Target, a DUF1311 domain-containing protein from the Vibrio harveyi group: MDDPKELTSIKEALVMQNLLSKGSSYVCKETAFQRCFGFDSTRKCEQALEPYTKSCQSLMAREIKKQKDKFDSKDALKNAFLFYTGCLMGTYAEENHFERTEVLQCMKSK

Starting binder, a nanobody (VHH): DVQLVESGGGLVHPGGSLRLSCAASGRDVDKYIMGWFRQAPGKDREFVAAISASGRNTYYADSVQGRFTISRDNDKNSVYLQMNSLKPEDTAVYYCAATIDWLLIEEVDAYGYWGRGTQVTVSS

A model of the two together, with the target as the first chain:
């Protein structure tokens, strides 16, 4: 009989790989993200974030290795996704001159 | 892997100035948000300042706003904290740190890379 921990770990790795293969799709599906950055569709959001996905995925992978305890728990997938999201949002906002405080206030308002 | 080394700490009288430096090395260092944190004896590590990867945007704790200035030089992979009008309550070990988490730049837990710290003492 298979080890439940090992099966859970394998499933989490496969889910993470699938999330990363979708680039920015899961980030861009958030309605608040589209609204606050002025995207009128998920596709346009994905197109705008595409230049940053490989860099943010690489940086996220490096951070996961550095902070194993933070990312080696039942919340590992959530924490990695949030870190990836922060990288994408920050890189896009910097390149397009969005003000951080205004974006964060917008994200909270709805 | 990113490595961070602080320098420039020391003893200074109240009202004086110090400039801290953080030398960063490693792949893609220029893609990191860089922060300064400090830890006074018996207290938790607290946010001081952060600067975006491009250097275009800066963020400060209320307690240092107007007195401290963070800057970076991506050609030298260095980050600086100019500290003016120093007060005894600024006495602490100052740490340089790096993150890519734009959403949580004030949070210690967002930073995965840390220097060993440099002591700043403001005393008569």
């Amino acid at each position: 009989m298979d080890d439940p921990k090992e099966l859970t770990s394998i499933k989490e790795a496969l889910v993470m790989q699938n999330l990363l293969s979708k680039g920015s799709s899961y980030v861009c599906k958030e309605t608040a993200f589209q609204r606050c950055f002025g995207f009128d569709s998920t596709r346009k959001c994905e197109q705008a974030l595409e230049p940053y996905t490989k860099s943010c995925q690489s940086l996220m992978a490096r951070e996961i290795k550095k902070q194993k305890d933070k990312f080696d728990s039942k919340d590992a997938l959530k924490n990695a996704f949030l870190f990836y999201t922060g990288c994408l949002m920050g890189t896009y906002a910097e390149e397009n001159h969005f003000e951080r405080t205004e974006v964060l206030q917008c994200m909270k308002s709805k | 892997d990113v490595q961070l080394v602080e320098s420039g700490g020391g003893l200074v009288h109240p009202g004086g100035s110090l400039r801290l430096s953080c030398a960063a090395s490693g792949r893609d260092v220029d893609k990191y948000i860089m922060g300064w944190f400090r830890q006074a004896p018996g207290k938790d590590r607290e946010f001081v300042a952060a600067i975006s990867a491009s250097g275009r945007n800066t963020y400060y704790a209320d307690s240092v706003q107007g007195r401290f200035t963070i800057s970076r030089d991506n050609d030298k992979n260095s980050v600086y904290l100019q500290m003016n009008s120093l007060k005894p309550e600024d006495t602490a070990v100052y740490y340089c740190a790096a993150t890519i988490d734009w959403l949580l730049i004030e949070e210690v837990d967002a930073y995965g890379y840390w220097g060993r710290g440099t002591q700043v003492t403001v005393s008569s």

The site is largely helical. On the target, L59, M60, L82, F83, C87, M89, A93 and V103 provide nonpolar surface, accompanied by the charged residues R62, E63, K66, K70, E94 and R100. The starting nanobody places CDR1 against target L59 and R62, CDR2 around target E94, and CDR3 across the nonpolar surface and target R100. Residues are numbered sequentially along each chain, without an antibody numbering scheme. Every structure and outcome here comes from computation, and no binding has been measured. Each trial edits the binder and compares it with the reference, the highest-ranking design up to that point.

Trial 1 makes D101→M in CDR3, and the variant ranks lower than the starting design. The aspartate rests against target F83, and methionine keeps that contact while reaching target L82. Nearby, binder L103 trades target G86 for target L104, and the backbone of binder D109 loses its hydrogen bond to target K70. A nonpolar side chain looks suited to this surface, but its extra length may displace the rest of the loop.

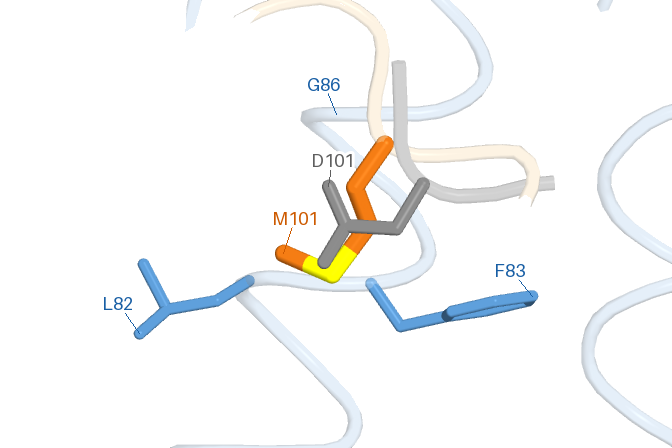
The D101→M edit beside target L82, F83 and G86, with the old side chain in gray, the new one in orange and target residues in blue. In every panel, a dashed line is a polar contact in that particular model; the description keeps to bonds found in a majority of the models.

In trial 2, L104→P in CDR3 ranks far lower. The leucine only grazes target R100, yet with proline the complex cannot be modelled reliably. So small a contact hardly explains the loss. More probably, proline's ring and missing amide hydrogen disturb the backbone that positions binder W102 and L103.

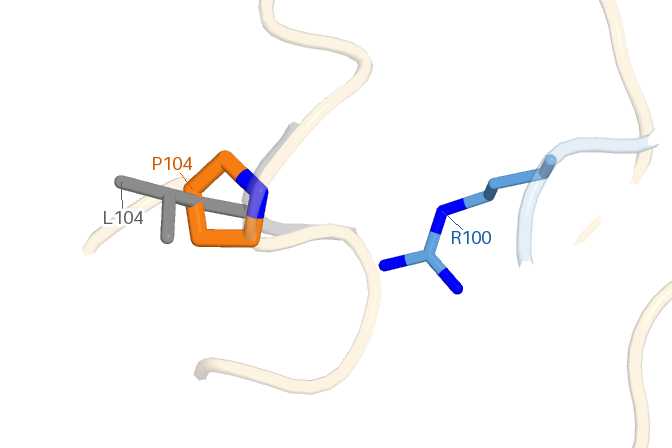
The L104→P edit next to target R100.

Trial 3 introduces Y32→R in CDR1, which ranks higher and becomes the reference. Tyrosine lies against target L59 and hydrogen-bonds to target R62; arginine gives up both interactions and forms a salt bridge with target E63. Binder D28 now contacts target L59, binder R27 exchanges its backbone hydrogen bond to target R62 for packing, and binder E106 loses its salt bridge with target R100. The new charge pair plausibly outweighs these losses and the proximity of the positive target R62.

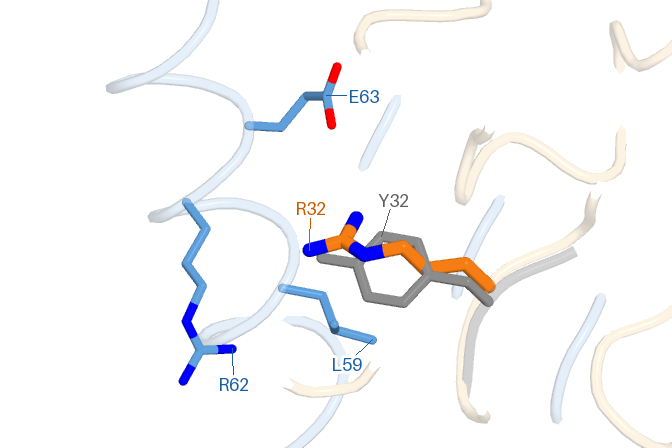
The Y32→R edit with target L59, R62 and E63.

With N57→D in CDR2, trial 4 ranks far lower. The asparagine donates a hydrogen bond to target E94, and the variant has no dependable placement on the target. Aspartate has nearly the same shape but cannot ordinarily donate that bond, and it would bring a negative charge up to the glutamate, a likely source of repulsion.

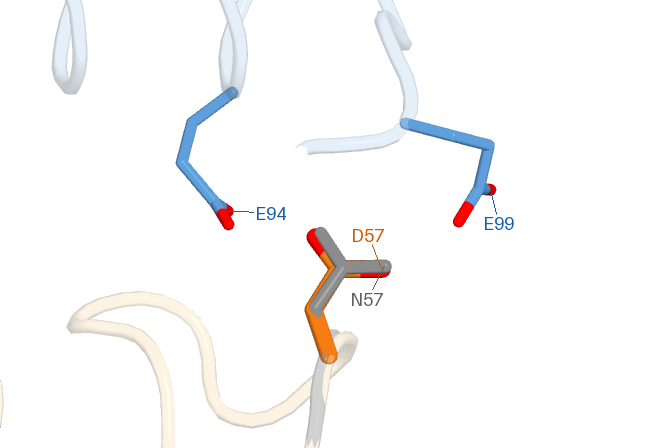
The N57→D variant laid onto the reference pose, with target E94 and E99.

Trial 5, I100→Y in CDR3, ranks far lower as well. In the reference, this isoleucine sits among target L59, M60, F83 and C87, and its backbone hydrogen-bonds to that of C87. Tyrosine yields no credible complex, which suggests that the space accommodates a compact aliphatic group but not a long aromatic one with a polar tip.

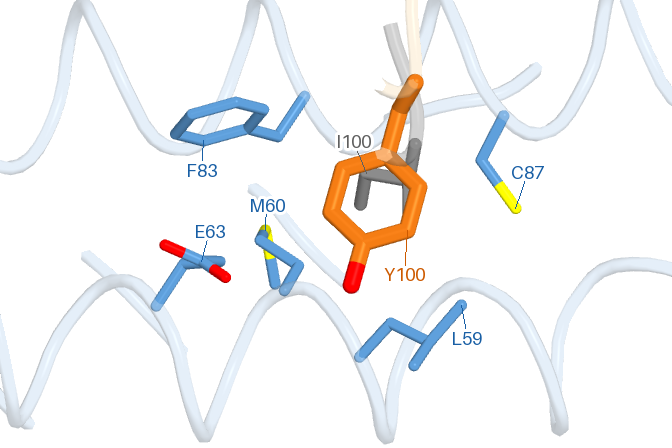
The I100→Y edit among target L59, M60, E63, F83 and C87.

The edit in trial 6 is L103→I in CDR3, and it ranks far lower. Leucine lies over target G86 and M89 while its backbone hydrogen-bonds to target R100; with isoleucine, the binding mode is unresolved. Since the two residues are isomers, shape is the probable cause. Branching nearer the backbone may crowd the loop where it approaches the helix closely.

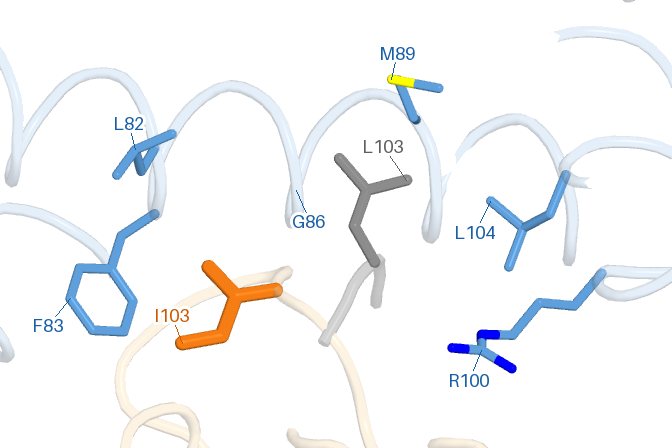
The L103→I variant laid onto the reference pose, with target L82, F83, G86, M89, R100 and L104.

Trial 7 tests R27→W in CDR1 and ranks about level with the reference, so the edit is not kept. Both side chains lean on target R62. Tryptophan removes the close approach of like charges, and the salt bridge between binder E106 and target R100 returns. These apparent benefits bring no net gain, suggesting that the position is fairly tolerant.

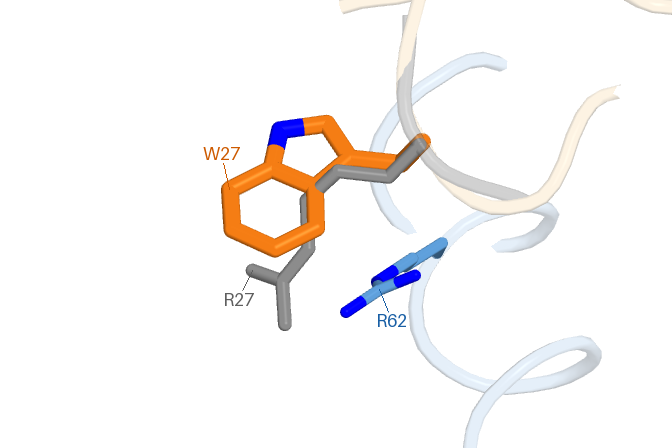
The R27→W edit beside target R62.

In trial 8, I105→E in CDR3 puts the design far lower in the ranking. Isoleucine packs against target R100. Glutamate might be expected to pair with that arginine, but no trustworthy arrangement emerges. The position appears to need a fitted nonpolar contact, for which an opposite charge is no substitute.

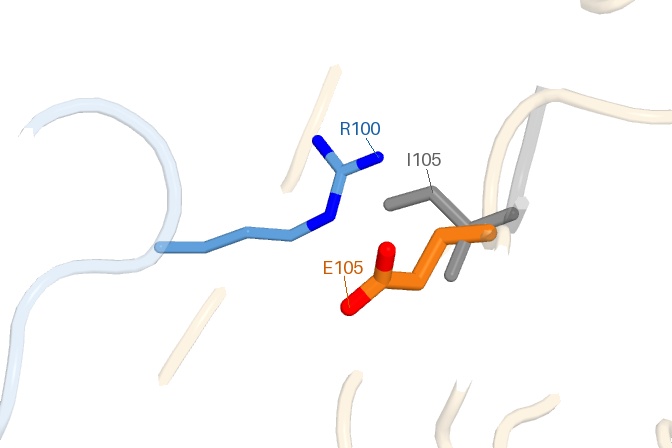
The I105→E variant laid onto the reference pose, with target R100.

Trial 9 makes I100→P in CDR3, and the result ranks far lower. Proline touches target L59 and E63 but loses the isoleucine's contacts with target M60, F83 and C87, including the backbone hydrogen bond. Taken with the tyrosine variant, this implies that the position needs both the right volume and a backbone free to pair with the target.

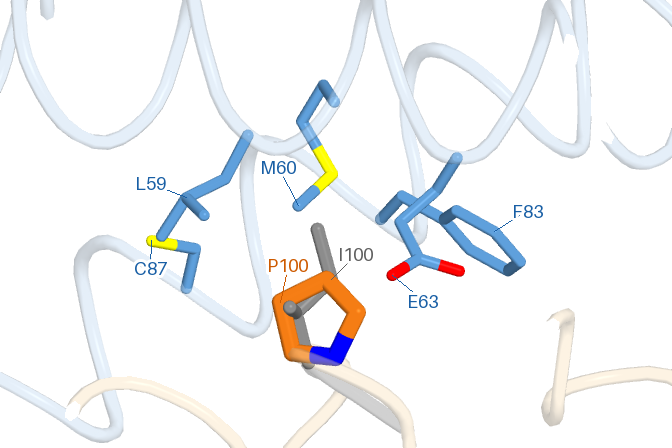
The I100→P edit among target L59, M60, E63, F83 and C87.

A53→P in CDR2, the edit of trial 10, ranks higher and is carried forward with Y32→R. Alanine makes no persistent contact, and proline merely brushes target E94. Elsewhere, binder E106 regains its salt bridge with target R100, and the backbone of binder G112 hydrogen-bonds to target E63. Direct contact explains little here; proline may instead steady the loop that presents binder S52, S54 and N57 to target E94.

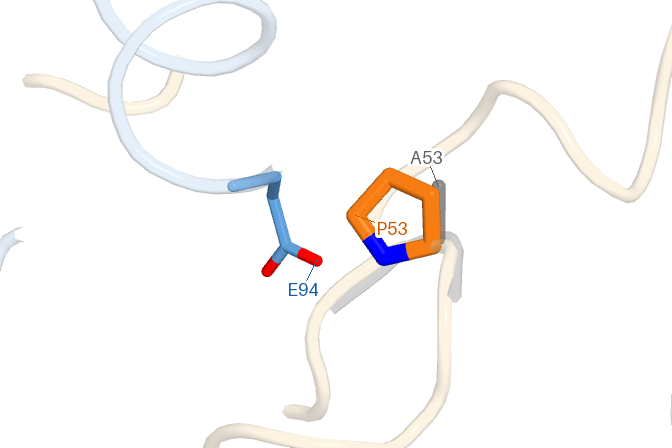
The A53→P edit near target E94.

Trial 11 makes R32→G in CDR1 and ranks far lower, with no reliable docked structure. In the current reference the arginine lies near target R62, but its salt bridge to target E63 is not evident, so its contacts alone do not account for the drop. Glycine removes a charge that could still attract target E63 and may also loosen CDR1.

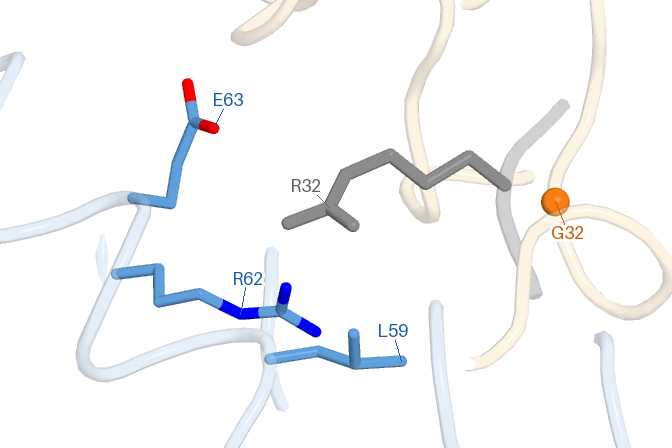
The R32→G edit with target L59, R62 and E63.

For trial 12 the edit is Y113→Q in CDR3, which ranks far lower. Glutamine, like tyrosine, contacts target K66, and binder D1 now does so too. However, binder R56 leaves target H97, the salt bridge from binder E106 to target R100 breaks, and binder G112 loses its hydrogen bond to target E63. Such dispersed losses suggest that the aromatic ring helps set the orientation of the nanobody.

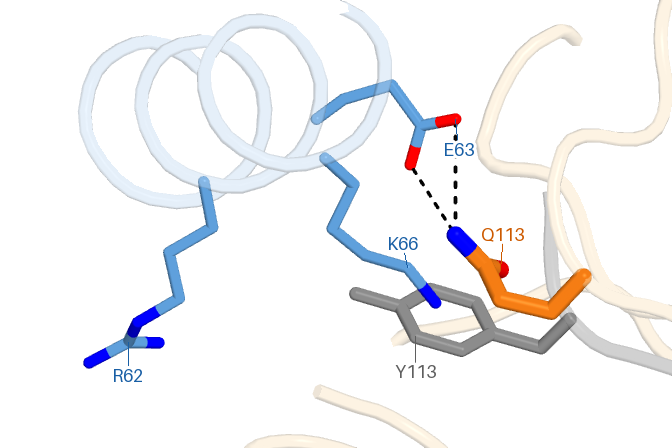
The Y113→Q edit with target R62, E63 and K66.

Trial 13, G112→E in CDR3, also ranks far lower. The glycine backbone hydrogen-bonds to target E63, whereas the glutamate variant settles into no convincing position. Adding a side chain could crowd this close approach, and an acidic one would probably repel the target glutamate.

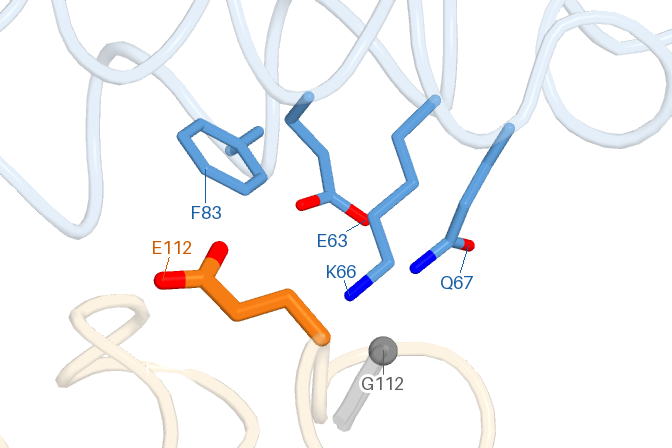
The G112→E edit with target E63, K66, Q67 and F83.

In trial 14, R32→H in CDR1 ranks lower. Histidine avoids the like-charge approach to target R62 but makes only glancing contact with target L59 and E63. Binder R27 and D109 recover backbone hydrogen bonds to target R62 and K70, respectively, while binder I100 shifts from target F83 to E63 and binder G112 loses its bond to E63. Arginine thus outranks tyrosine, glycine and histidine, plausibly because it combines reach with a stable positive charge.

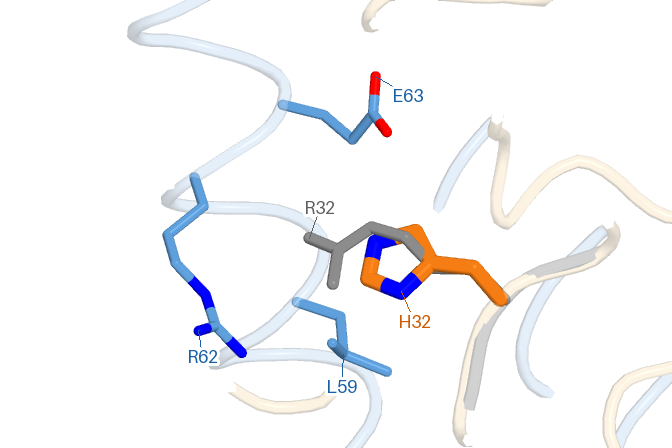
The R32→H edit with target L59, R62 and E63.

Trial 15 places I105→W in CDR3, and the variant ranks far lower. Tryptophan still packs on target R100, and binder N57 gains packing there, along with hydrogen bonds to the backbone of target F98 and R100. Yet binder Y59 leaves target R100, and binder I100 loses both its packing and its backbone bond with target C87. The large ring seems to shift the interface, so position 105 apparently depends on size as well as nonpolar character.

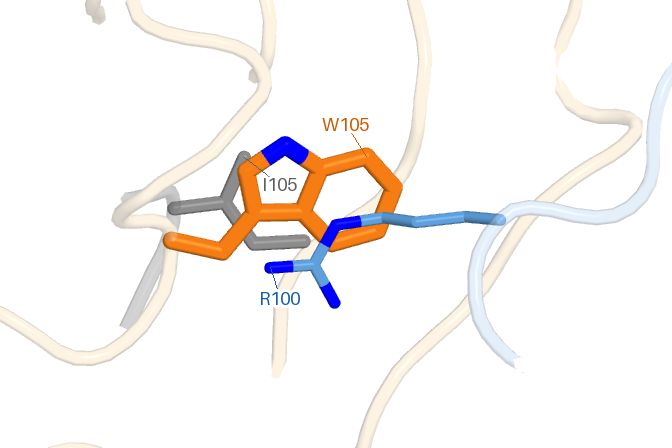
The I105→W edit against target R100.

Trial 16 makes D101→N in CDR3, which ranks higher and becomes the reference. Asparagine preserves the contact with target F83, while binder L103 gains target T85 and binder L104 gains target L82. Binder I100 moves from target F83 to E63, and binder G112 loses its hydrogen bond to E63. Methionine also removed the charge but ranked lower in an earlier background, so the benefit may come from becoming neutral while staying small and polar.

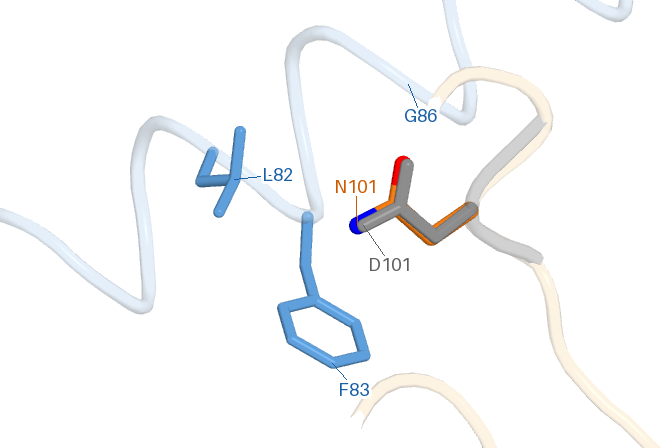
The D101→N edit beside target L82, F83 and G86.

The best design carries Y32→R + A53→P + D101→N and ranks far higher than the start. Its interface is predicted with confidence and includes the salt bridge between binder R32 and target E63.

Final binder: DVQLVESGGGLVHPGGSLRLSCAASGRDVDKRIMGWFRQAPGKDREFVAAISPSGRNTYYADSVQGRFTISRDNDKNSVYLQMNSLKPEDTAVYYCAATINWLLIEEVDAYGYWGRGTQVTVSS

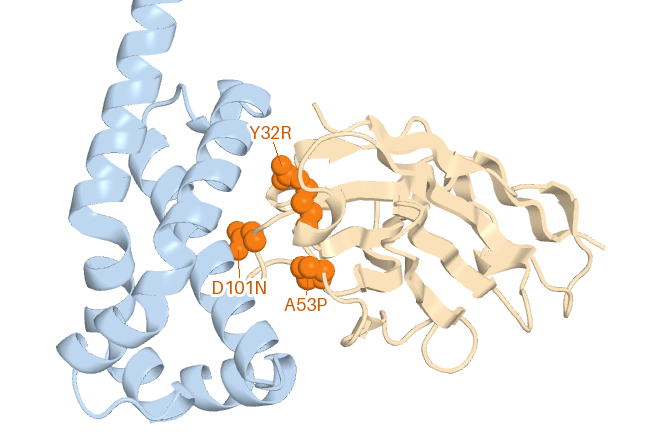
The final complex, with the target in pale blue, the binder in pale orange and the side chains that differ from the start as orange spheres.

For this target, the predictions favor a closely fitted, mostly nonpolar CDR3. Binder I100 meets target L59, M60 and C87, binder L103 covers target G86 and M89, and binder I105 rests on target R100. Binder W102, which is never edited, spans target M89, G90, A93, R100 and V103. Between them, position 101 does best with a small neutral amide against target F83. Around this core, the models prefer arginine at binder position 32 near target E63, proline at 53, hydrogen-bond donors such as N57 facing target E94, glycine at 112 and tyrosine at 113 against target K66. They disfavor acidic side chains at binder positions 57, 105 and 112, large aromatics at 100 and 105, proline at 100 and 104, and altered branching at 103.